# Nanobody mutations against a PemK/MazF family toxin

The target is a type II toxin-antitoxin system PemK/MazF family toxin from a Solirubrobacterales bacterium.

Target sequence: MIHRGGVYEAELPGAGPHPVVVLTREEAIPVLNSVTIALVTSTRRGHPAEVRLSGEQLDLHDESVINCDDLATVPKRLLGRSRGYLSVGELANLDRALRIALDLG

Starting nanobody, numbered sequentially: QVQLQESGGGLVQPGGSLRLSCAASGLTLGDYDTGWFRQAPGKEREFVAMIRWLGGSTDYADSVKGRFTISRDNGKNTVYLQMDSLKPEDTAVYYCAAFVQLLHRPVSSNPIISWGQGTQVTVSS

In silico complex, binder last:
């Protein structure tokens, strides 16, 4: 049960279980073998393609951000435990940050 | 815990061949991009070859194209590097890596890499 805007642990090499945000459009998720994700990092760099997150409800560090410049497409089975979902406001910020990261106007 | 273990290195004459193996435990190699890097004494680690998890497409450094072949056996959870027509310039420690390729990052600067311990390849007359 993977959803766009869901935050999941992913088994990443060199990092172990690591939080990621699913970006793939909701309607495609059940029919694809893979999903596109953005990394969640505790190292904020202050660039416009970052999305600040509320760390408390997602079990994240206080300075956690989604880095929309750090995207990957991974197998769905790489995603494990759900940590929750982005708020409506965070989703709006995500959409804005993705437009910046991908130069979509 | 993730471990990548290289084997198959050794001493070989110029023009010879070696086959490197990288066996993984703690992860399923078919879920990740995998590849080989090398580091000669006094030089930076450089990309050699990779095979992508999605579709199994391959890529090679220009210096090894046509001489080296990467392959993966998902049933054995192992990736291989067949090295033919070896040259003294191929002398290096060869490292296996498993990684998630990030958009807009070169493989060598990708922060999501698990490395093996390395195996020495020496090509000398």
């Amino acid at each position: 049960m993977i959803h766009r805007g869901g935050v999941y642990e992913a088994e990443l090499p060199g990092a172990g279980p690591h939080p990621v945000v699913v970006l793939t459009r909701e309607e495609a998720i059940p029919v694809l073998n893979s999903v596109t994700i953005a990394l969640v990092t505790s190292t904020r760099r202050g660039h416009p393609a970052e999305v600040r997150l509320s760390g408390e409800q997602l079990d994240l560090h206080d300075e956690s951000v989604i880095n929309c410049d750090d995207l990957a497409t991974v197998p769905k089975r790489l995603l494990g435990r759900s940590r929750g979902y982005l708020s409506v406001g965070e989703l709006a910020n995500l959409d804005r940050a993705l437009r910046i990261a991908l130069d979509l106007g | 815990q993730v471990q990548l273990q290289e084997s198959g290195g050794g001493l070989v004459q110029p023009g010879g061949s070696l086959r490197l193996s990288c066996a993984a435990s703690g992860l399923t190699l078919g879920d990740y991009d995998t590849g080989w890097f090398r580091q000669a004494p006094g030089k930076e680690r450089e990309f050699v070859a990779m095979i992508r998890w999605l579709g199994g497409s391959t890529d090679y450094a220009d210096s090894v194209k046509g001489r080296f072949t990467i392959s993966r056996d998902n049933g054995k959870n192992t990736v291989y590097l067949q090295m033919d027509s070896l040259k003294p310039e191929d002398t290096a420690v060869y490292y296996c890596a498993a990684f998630v390729q990030l958009l807009h990052r070169p493989v060598s600067s990708n922060p999501i890499i698990s490395w093996g311990q390395g195996t020495q390849v020496t090509v000398s007359s």

All structures and binding changes here are computed predictions, not measurements.

## Alanine 98 to valine, isoleucine 113 to lysine

In the nanobody's CDR3, Ala98 grazes target Pro13, while Ile113 grazes target Pro13 and Gly14. Do these mutations compromise recognition?

Prediction: Yes, severely. No reliable pose emerges. Such faint contacts explain little, though added bulk or charge may disturb the loop.

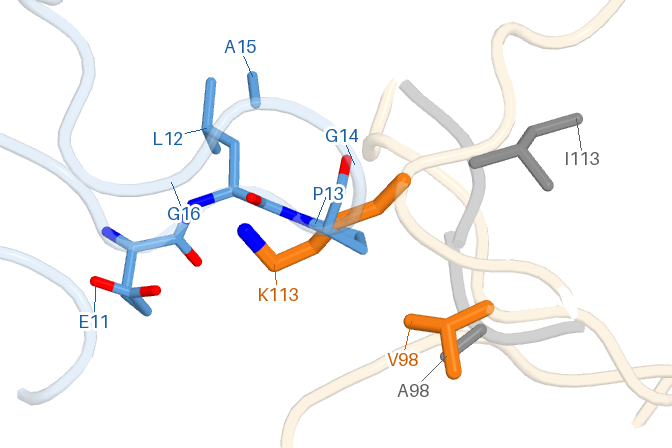
Lys113 and Val98 overlaid on the earlier pose near target Pro13 and Gly14, with old side chains gray, new ones orange and target residues blue. In every panel, a dashed line is a polar contact in that particular model; a bond that most other predictions lack is treated as absent in the text.

## Tyrosine 32 to glutamate, leucine 103 to threonine

Tyr32 in CDR1 hydrogen-bonds to the target's Glu11 backbone and rests against its Pro13 and Leu78. Leu103 in CDR3 contacts target Leu71 through packing and a backbone-to-backbone hydrogen bond. Is this variant likely to gain or lose affinity?

Prediction: Likely to lose a great deal. Its placement is uncertain, perhaps because both replacements offer less nonpolar surface.

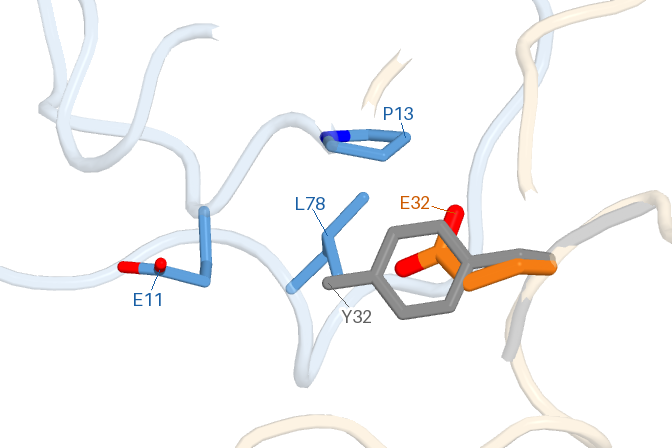
Glu32 overlaid on the earlier pose near target Glu11, Pro13 and Leu78.

## Aspartate 31 to serine, tyrosine 32 to glycine

Asp31 in CDR1 lies against target Pro75 and Arg77, forming a salt bridge with the latter. Tyr32 meets target Glu11, Pro13 and Leu78. Do these mutations improve recognition?

Prediction: No, recognition worsens sharply. The model finds no convincing pose, plausibly because a charge and an aromatic ring vanish together.

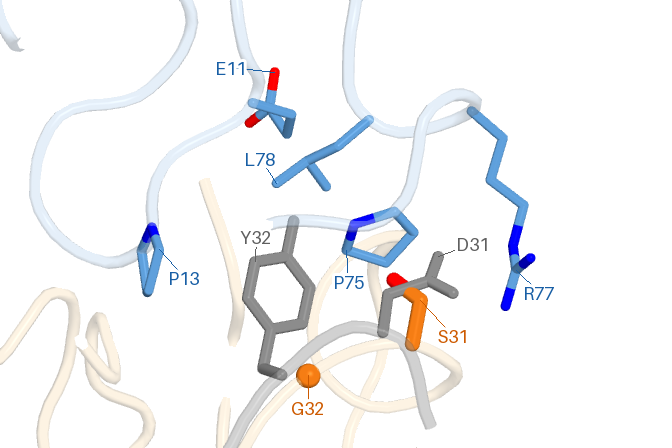
Ser31 and Gly32 overlaid on the earlier pose near target Pro13, Arg77 and Leu78.

## Tyrosine 32 to tryptophan, leucine 103 to tyrosine

Tyr32 nestles against target Pro13 and Leu78, and Leu103 against target Leu71. Is this variant better, worse or tied?

Prediction: Much worse. No dependable pose results. Both replacements are larger, so these sites may need a particular shape more than extra surface.

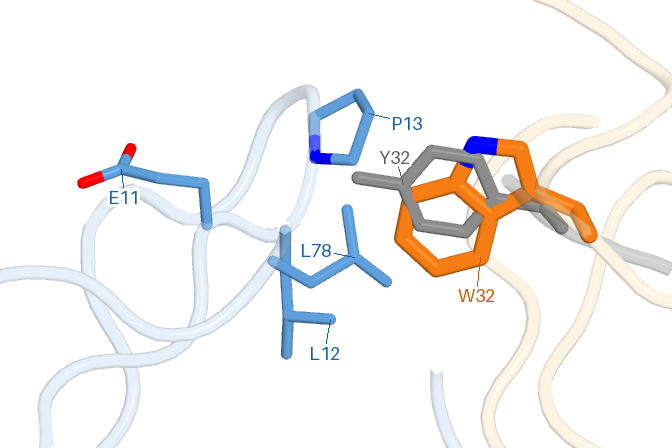
Trp32 beside target Glu11, Pro13 and Leu78.

## Phenylalanine 99 to leucine, arginine 105 to tyrosine

In CDR3, Phe99 brushes target Pro13, and Arg105 forms a salt bridge with target Asp70. Does this pair strengthen, weaken or preserve binding?

Prediction: Weakens it greatly, by this estimate. The pose is unresolved. Tyrosine cannot supply the salt bridge, and Phe99 may also help support the loop.

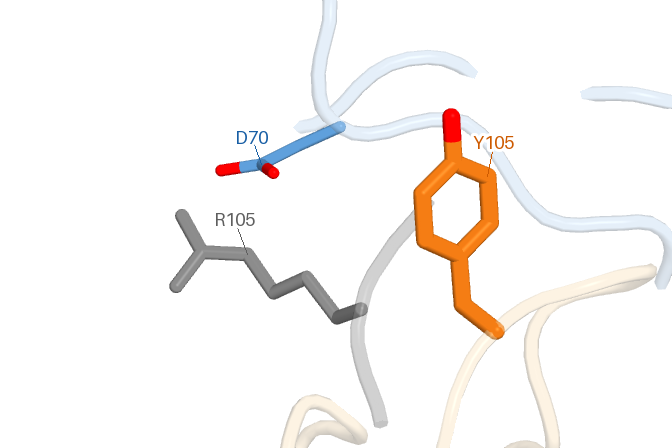
Tyr105 overlaid on the earlier pose near target Asp70.

## Leucine 103 to phenylalanine, arginine 105 to asparagine

Leu103 and Arg105 engage neighboring target residues, Leu71 and Asp70 respectively. Does this variant bind worse than the running best?

Prediction: Yes, far worse. It has no trustworthy pose. Asparagine lacks arginine's charge and reach, while a rigid ring may fit poorly at 103.

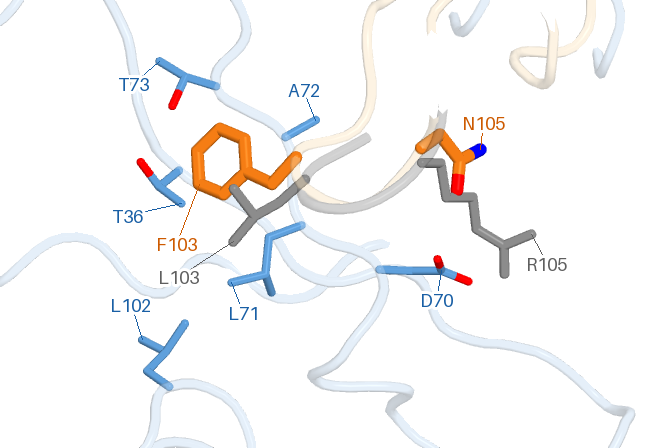
Phe103 and Asn105 near target Asp70, Leu71 and Ala72.

## Glycine 30 to glutamine, tyrosine 32 to isoleucine

Gly30 in CDR1 has no lasting target contact, whereas Tyr32 both packs and hydrogen-bonds. Do these mutations compromise recognition?

Prediction: Yes, heavily. The model cannot place the nanobody confidently. Isoleucine has no side-chain group to bond with the target's Glu11 backbone, and losing glycine may restrict the loop.

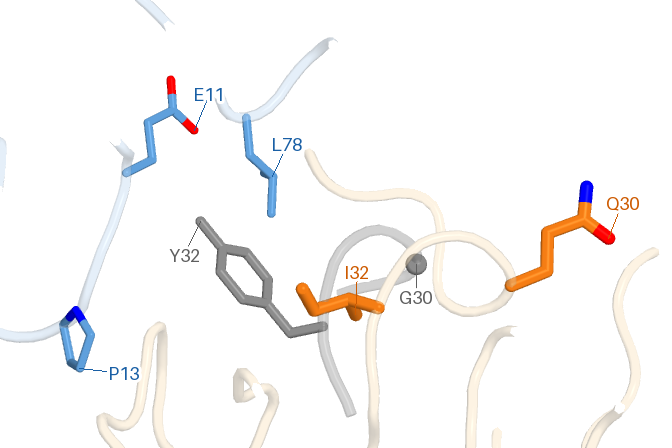
Ile32 and Gln30 overlaid near target Glu11, Pro13 and Leu78.

## Aspartate 31 to glutamate, arginine 105 to lysine

Asp31 pairs with target Arg77, and Arg105 with target Asp70. Is affinity likely to rise or fall?

Prediction: Likely to fall steeply. No firm pose appears although both charges remain, suggesting that length or geometry matters in at least one salt bridge.

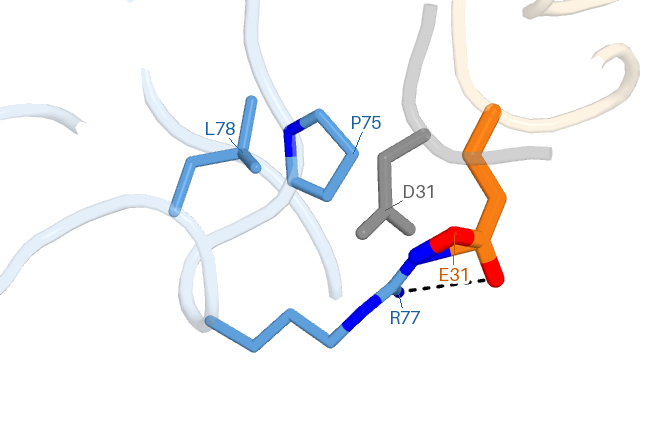
Glu31 beside target Pro75, Arg77 and Leu78.

## Glutamine 101 to glutamate, proline 106 to serine

In CDR3, Gln101 skims target Leu71 and Ala72, while Pro106 makes no steady contact. Does this pair improve recognition?

Prediction: Yes, recognition improves. Neither new residue adds contacts, and nanobody Val100 and Ile112 stop packing against target Pro13, so contacts do not explain the gain. Both mutations carry forward in the new running best.

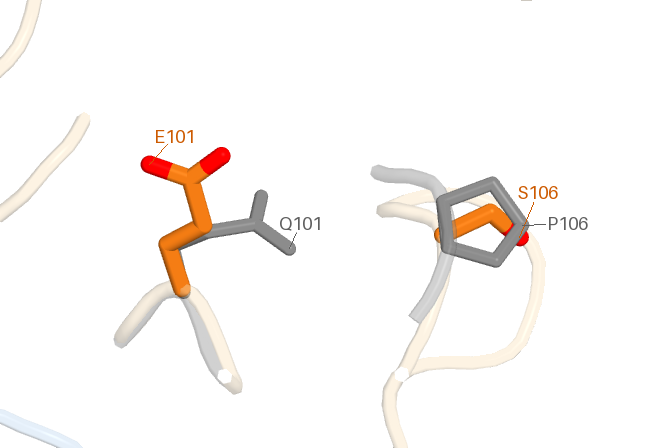
Glu101 and Ser106, with no target residue close enough to draw.

## Leucine 103 to phenylalanine, histidine 104 to alanine

Leu103 holds target Leu71, while His104 in CDR3 lightly touches target Asp69, Ala101 and Leu102. Is this variant better, worse or tied?

Prediction: Far worse. No credible pose forms. Phe103 has now appeared in two losing pairs, which casts suspicion on it, though removing the histidine ring could also contribute.

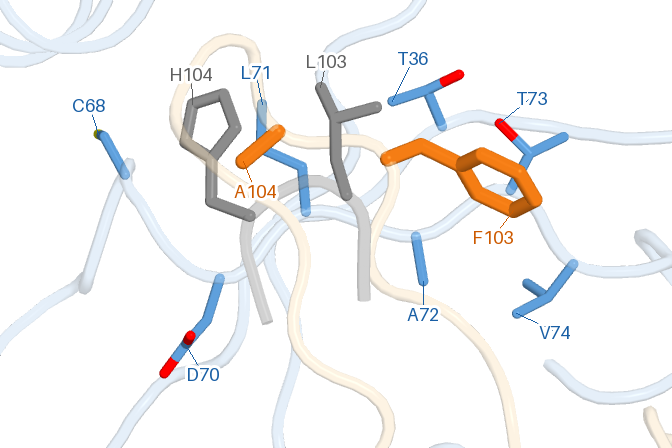
Phe103 and Ala104 overlaid on the earlier pose near target Asp70, Leu71 and Ala72.

## Histidine 104 to asparagine, isoleucine 113 to proline

His104 barely reaches target Asp69, Ala101 and Leu102, and Ile113 sits loosely by target Pro13 and Gly14. Does this pair strengthen, weaken or preserve binding?

Prediction: Weakens it substantially, by this estimate. The placement is unreliable. Proline may distort the base of CDR3, and asparagine offers less packing surface than histidine.

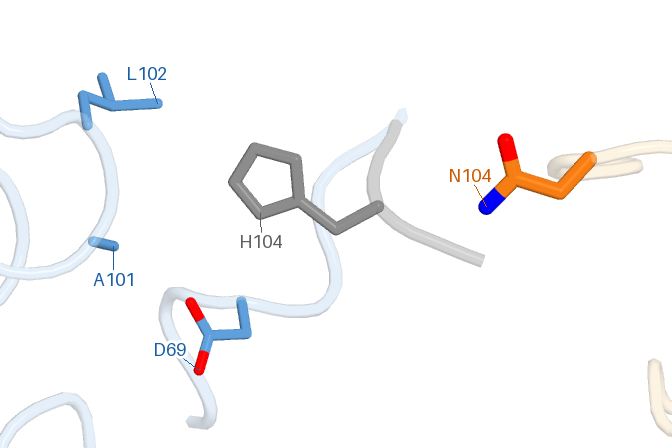
Asn104 overlaid on the earlier pose near target Asp69, Ala101 and Leu102.

## Leucine 54 to asparagine, isoleucine 112 to leucine

Leu54 in CDR2 lacks a steady target contact. Ile112 in CDR3 presses against target Leu12 and Leu39. Does this variant bind worse than the running best?

Prediction: No, it binds better. Leu112 keeps both partners, and Asn54 has none. Nanobody Val100 regains target Pro13, and Ile113 gains a backbone-to-backbone hydrogen bond with that proline, although Trp53 loses its bond to the target's Thr73 backbone. Leucine's different branching may seat CDR3 better, but neither mutation is tested alone. Both join the running best.

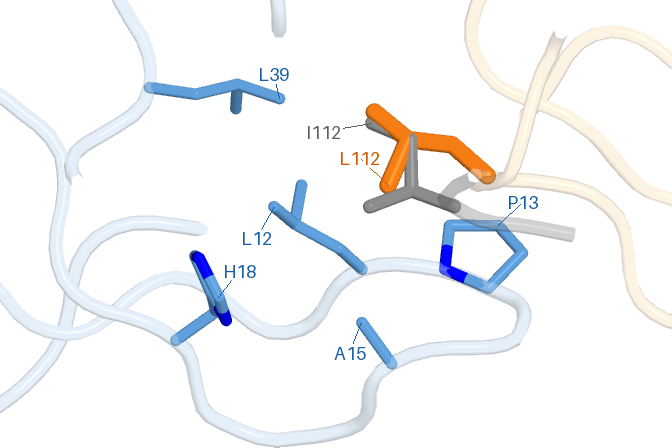
Leu112 beside target Leu12, Pro13 and Leu39.

## Tyrosine 32 to glutamine, leucine 102 to valine

Tyr32 still meets target Glu11, Pro13 and Leu78. Nanobody Leu102 in CDR3 leans on target Leu39 and Asp70. Do these mutations compromise recognition?

Prediction: Yes, drastically. No pose is well supported. Glutamine lacks the aromatic face, and valine may be too short to reach target Leu39.

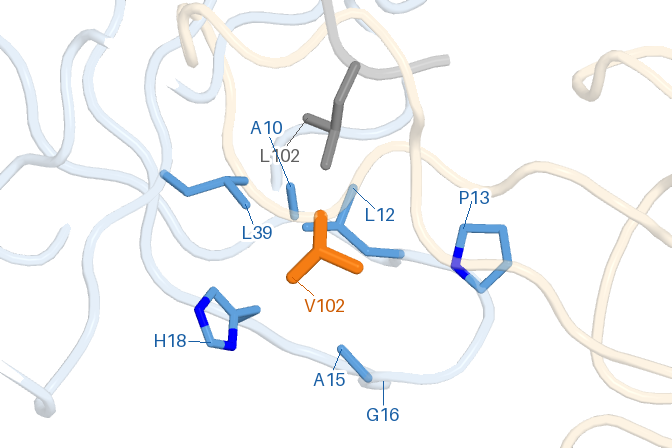
Val102 overlaid on the earlier pose near target Leu12, Pro13 and Leu39.

## Leucine 102 to glutamine, isoleucine 113 to methionine

Nanobody Leu102 packs against target Leu39 and Asp70, while Ile113 bonds through its backbone to target Pro13. Is this variant likely to gain or lose affinity?

Prediction: Likely to lose considerably. Gln102 trades its packing for a hydrogen bond to target Asp70, and Met113 keeps the backbone bond. Nanobody Leu112 loses target Leu39, while Trp53 gives up target Val74 and gains target Asn33. One polar bond probably cannot repay the lost hydrophobic packing.

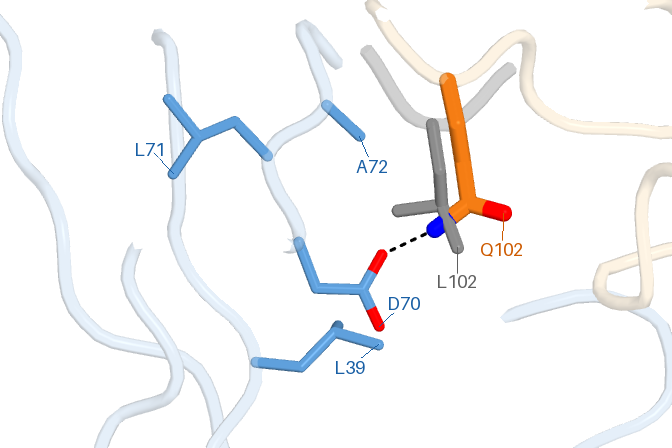
Gln102 beside target Leu39 and Asp70.

## Glutamate 101 to methionine, isoleucine 113 to serine

Glu101 grazes target Leu71 and Ala72, and Ile113 shares its backbone bond with target Pro13. Does this pair improve recognition?

Prediction: No, recognition worsens. Both positions keep their contacts, leaving the loss unexplained. The charge at 101 or isoleucine's support of the loop may matter.

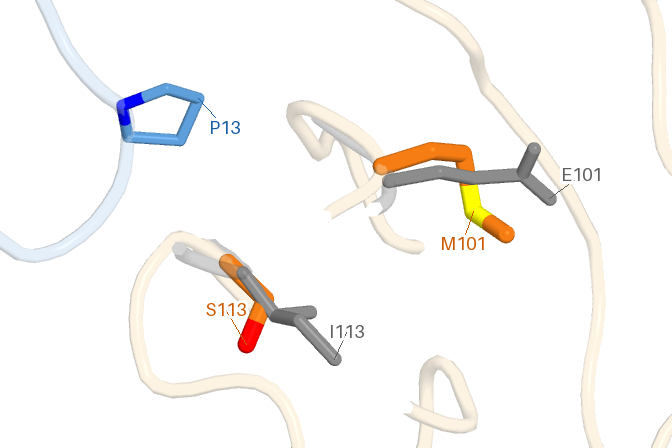
Ser113 and Met101, with target Pro13.

## Histidine 104 to phenylalanine, valine 107 to isoleucine

In the running best, His104 rests against target Asp69, while Val107 in CDR3 has no persistent contact. Is this variant better, worse or tied?

Prediction: Better. Phe104 retains target Asp69 and adds packing against target Leu102, while Ile107 gains no contact. A nonpolar ring plausibly suits that helical leucine, though Ile107 could help indirectly. Both mutations are kept.

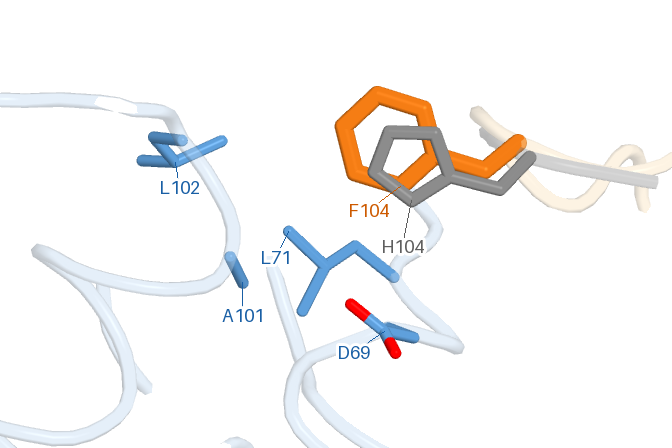
Phe104 beside target Asp69, Leu71, Ala101 and Leu102.

## The resulting design

The overall best carries Asn54, Glu101, Phe104, Ser106, Ile107 and Leu112. It is predicted to bind far better than the starting nanobody, with a confidently modelled interface.

Final sequence: QVQLQESGGGLVQPGGSLRLSCAASGLTLGDYDTGWFRQAPGKEREFVAMIRWNGGSTDYADSVKGRFTISRDNGKNTVYLQMDSLKPEDTAVYYCAAFVELLFRSISSNPLISWGQGTQVTVSS

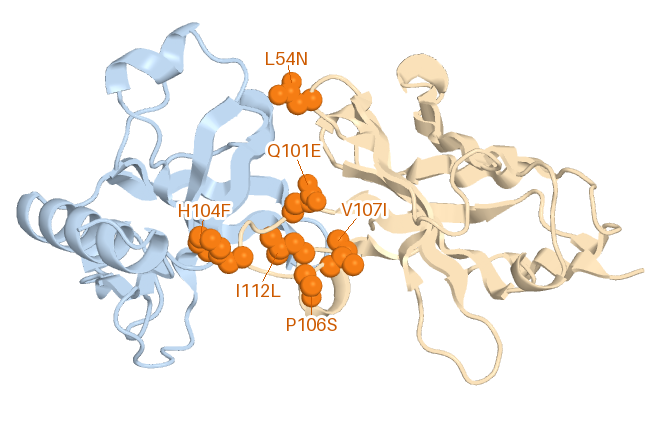
The final complex, with the target pale blue, the nanobody pale orange and mutated side chains as orange spheres.

## What this target wants

The predictions favor a largely hydrophobic CDR3: Val100 against target Pro13 and Val74, leucines 102 and 112 around target Leu39, Leu103 against target Leu71, and Phe104 against target Leu102. Backbone hydrogen bonds from nanobody positions 103 and 113 reinforce this packing, and Ser114 bonds to the target's Gly14 backbone.

Outside CDR3, the modelled interface uses two aromatics: Tyr32 against target Pro13 and Leu78, with its bond to the Glu11 backbone, and Trp53 against target Ser34, Val74 and Pro75. Salt bridges link nanobody Asp31 to target Arg77 and nanobody Arg105 to target Asp70.

The predictions argue against shortening nanobody Leu102 or making it polar, and against replacing Asp31, Tyr32, Leu103, Arg105 or Ile113, even with similar residues. Because every variant pairs two mutations, these preferences remain inferences about the individual positions.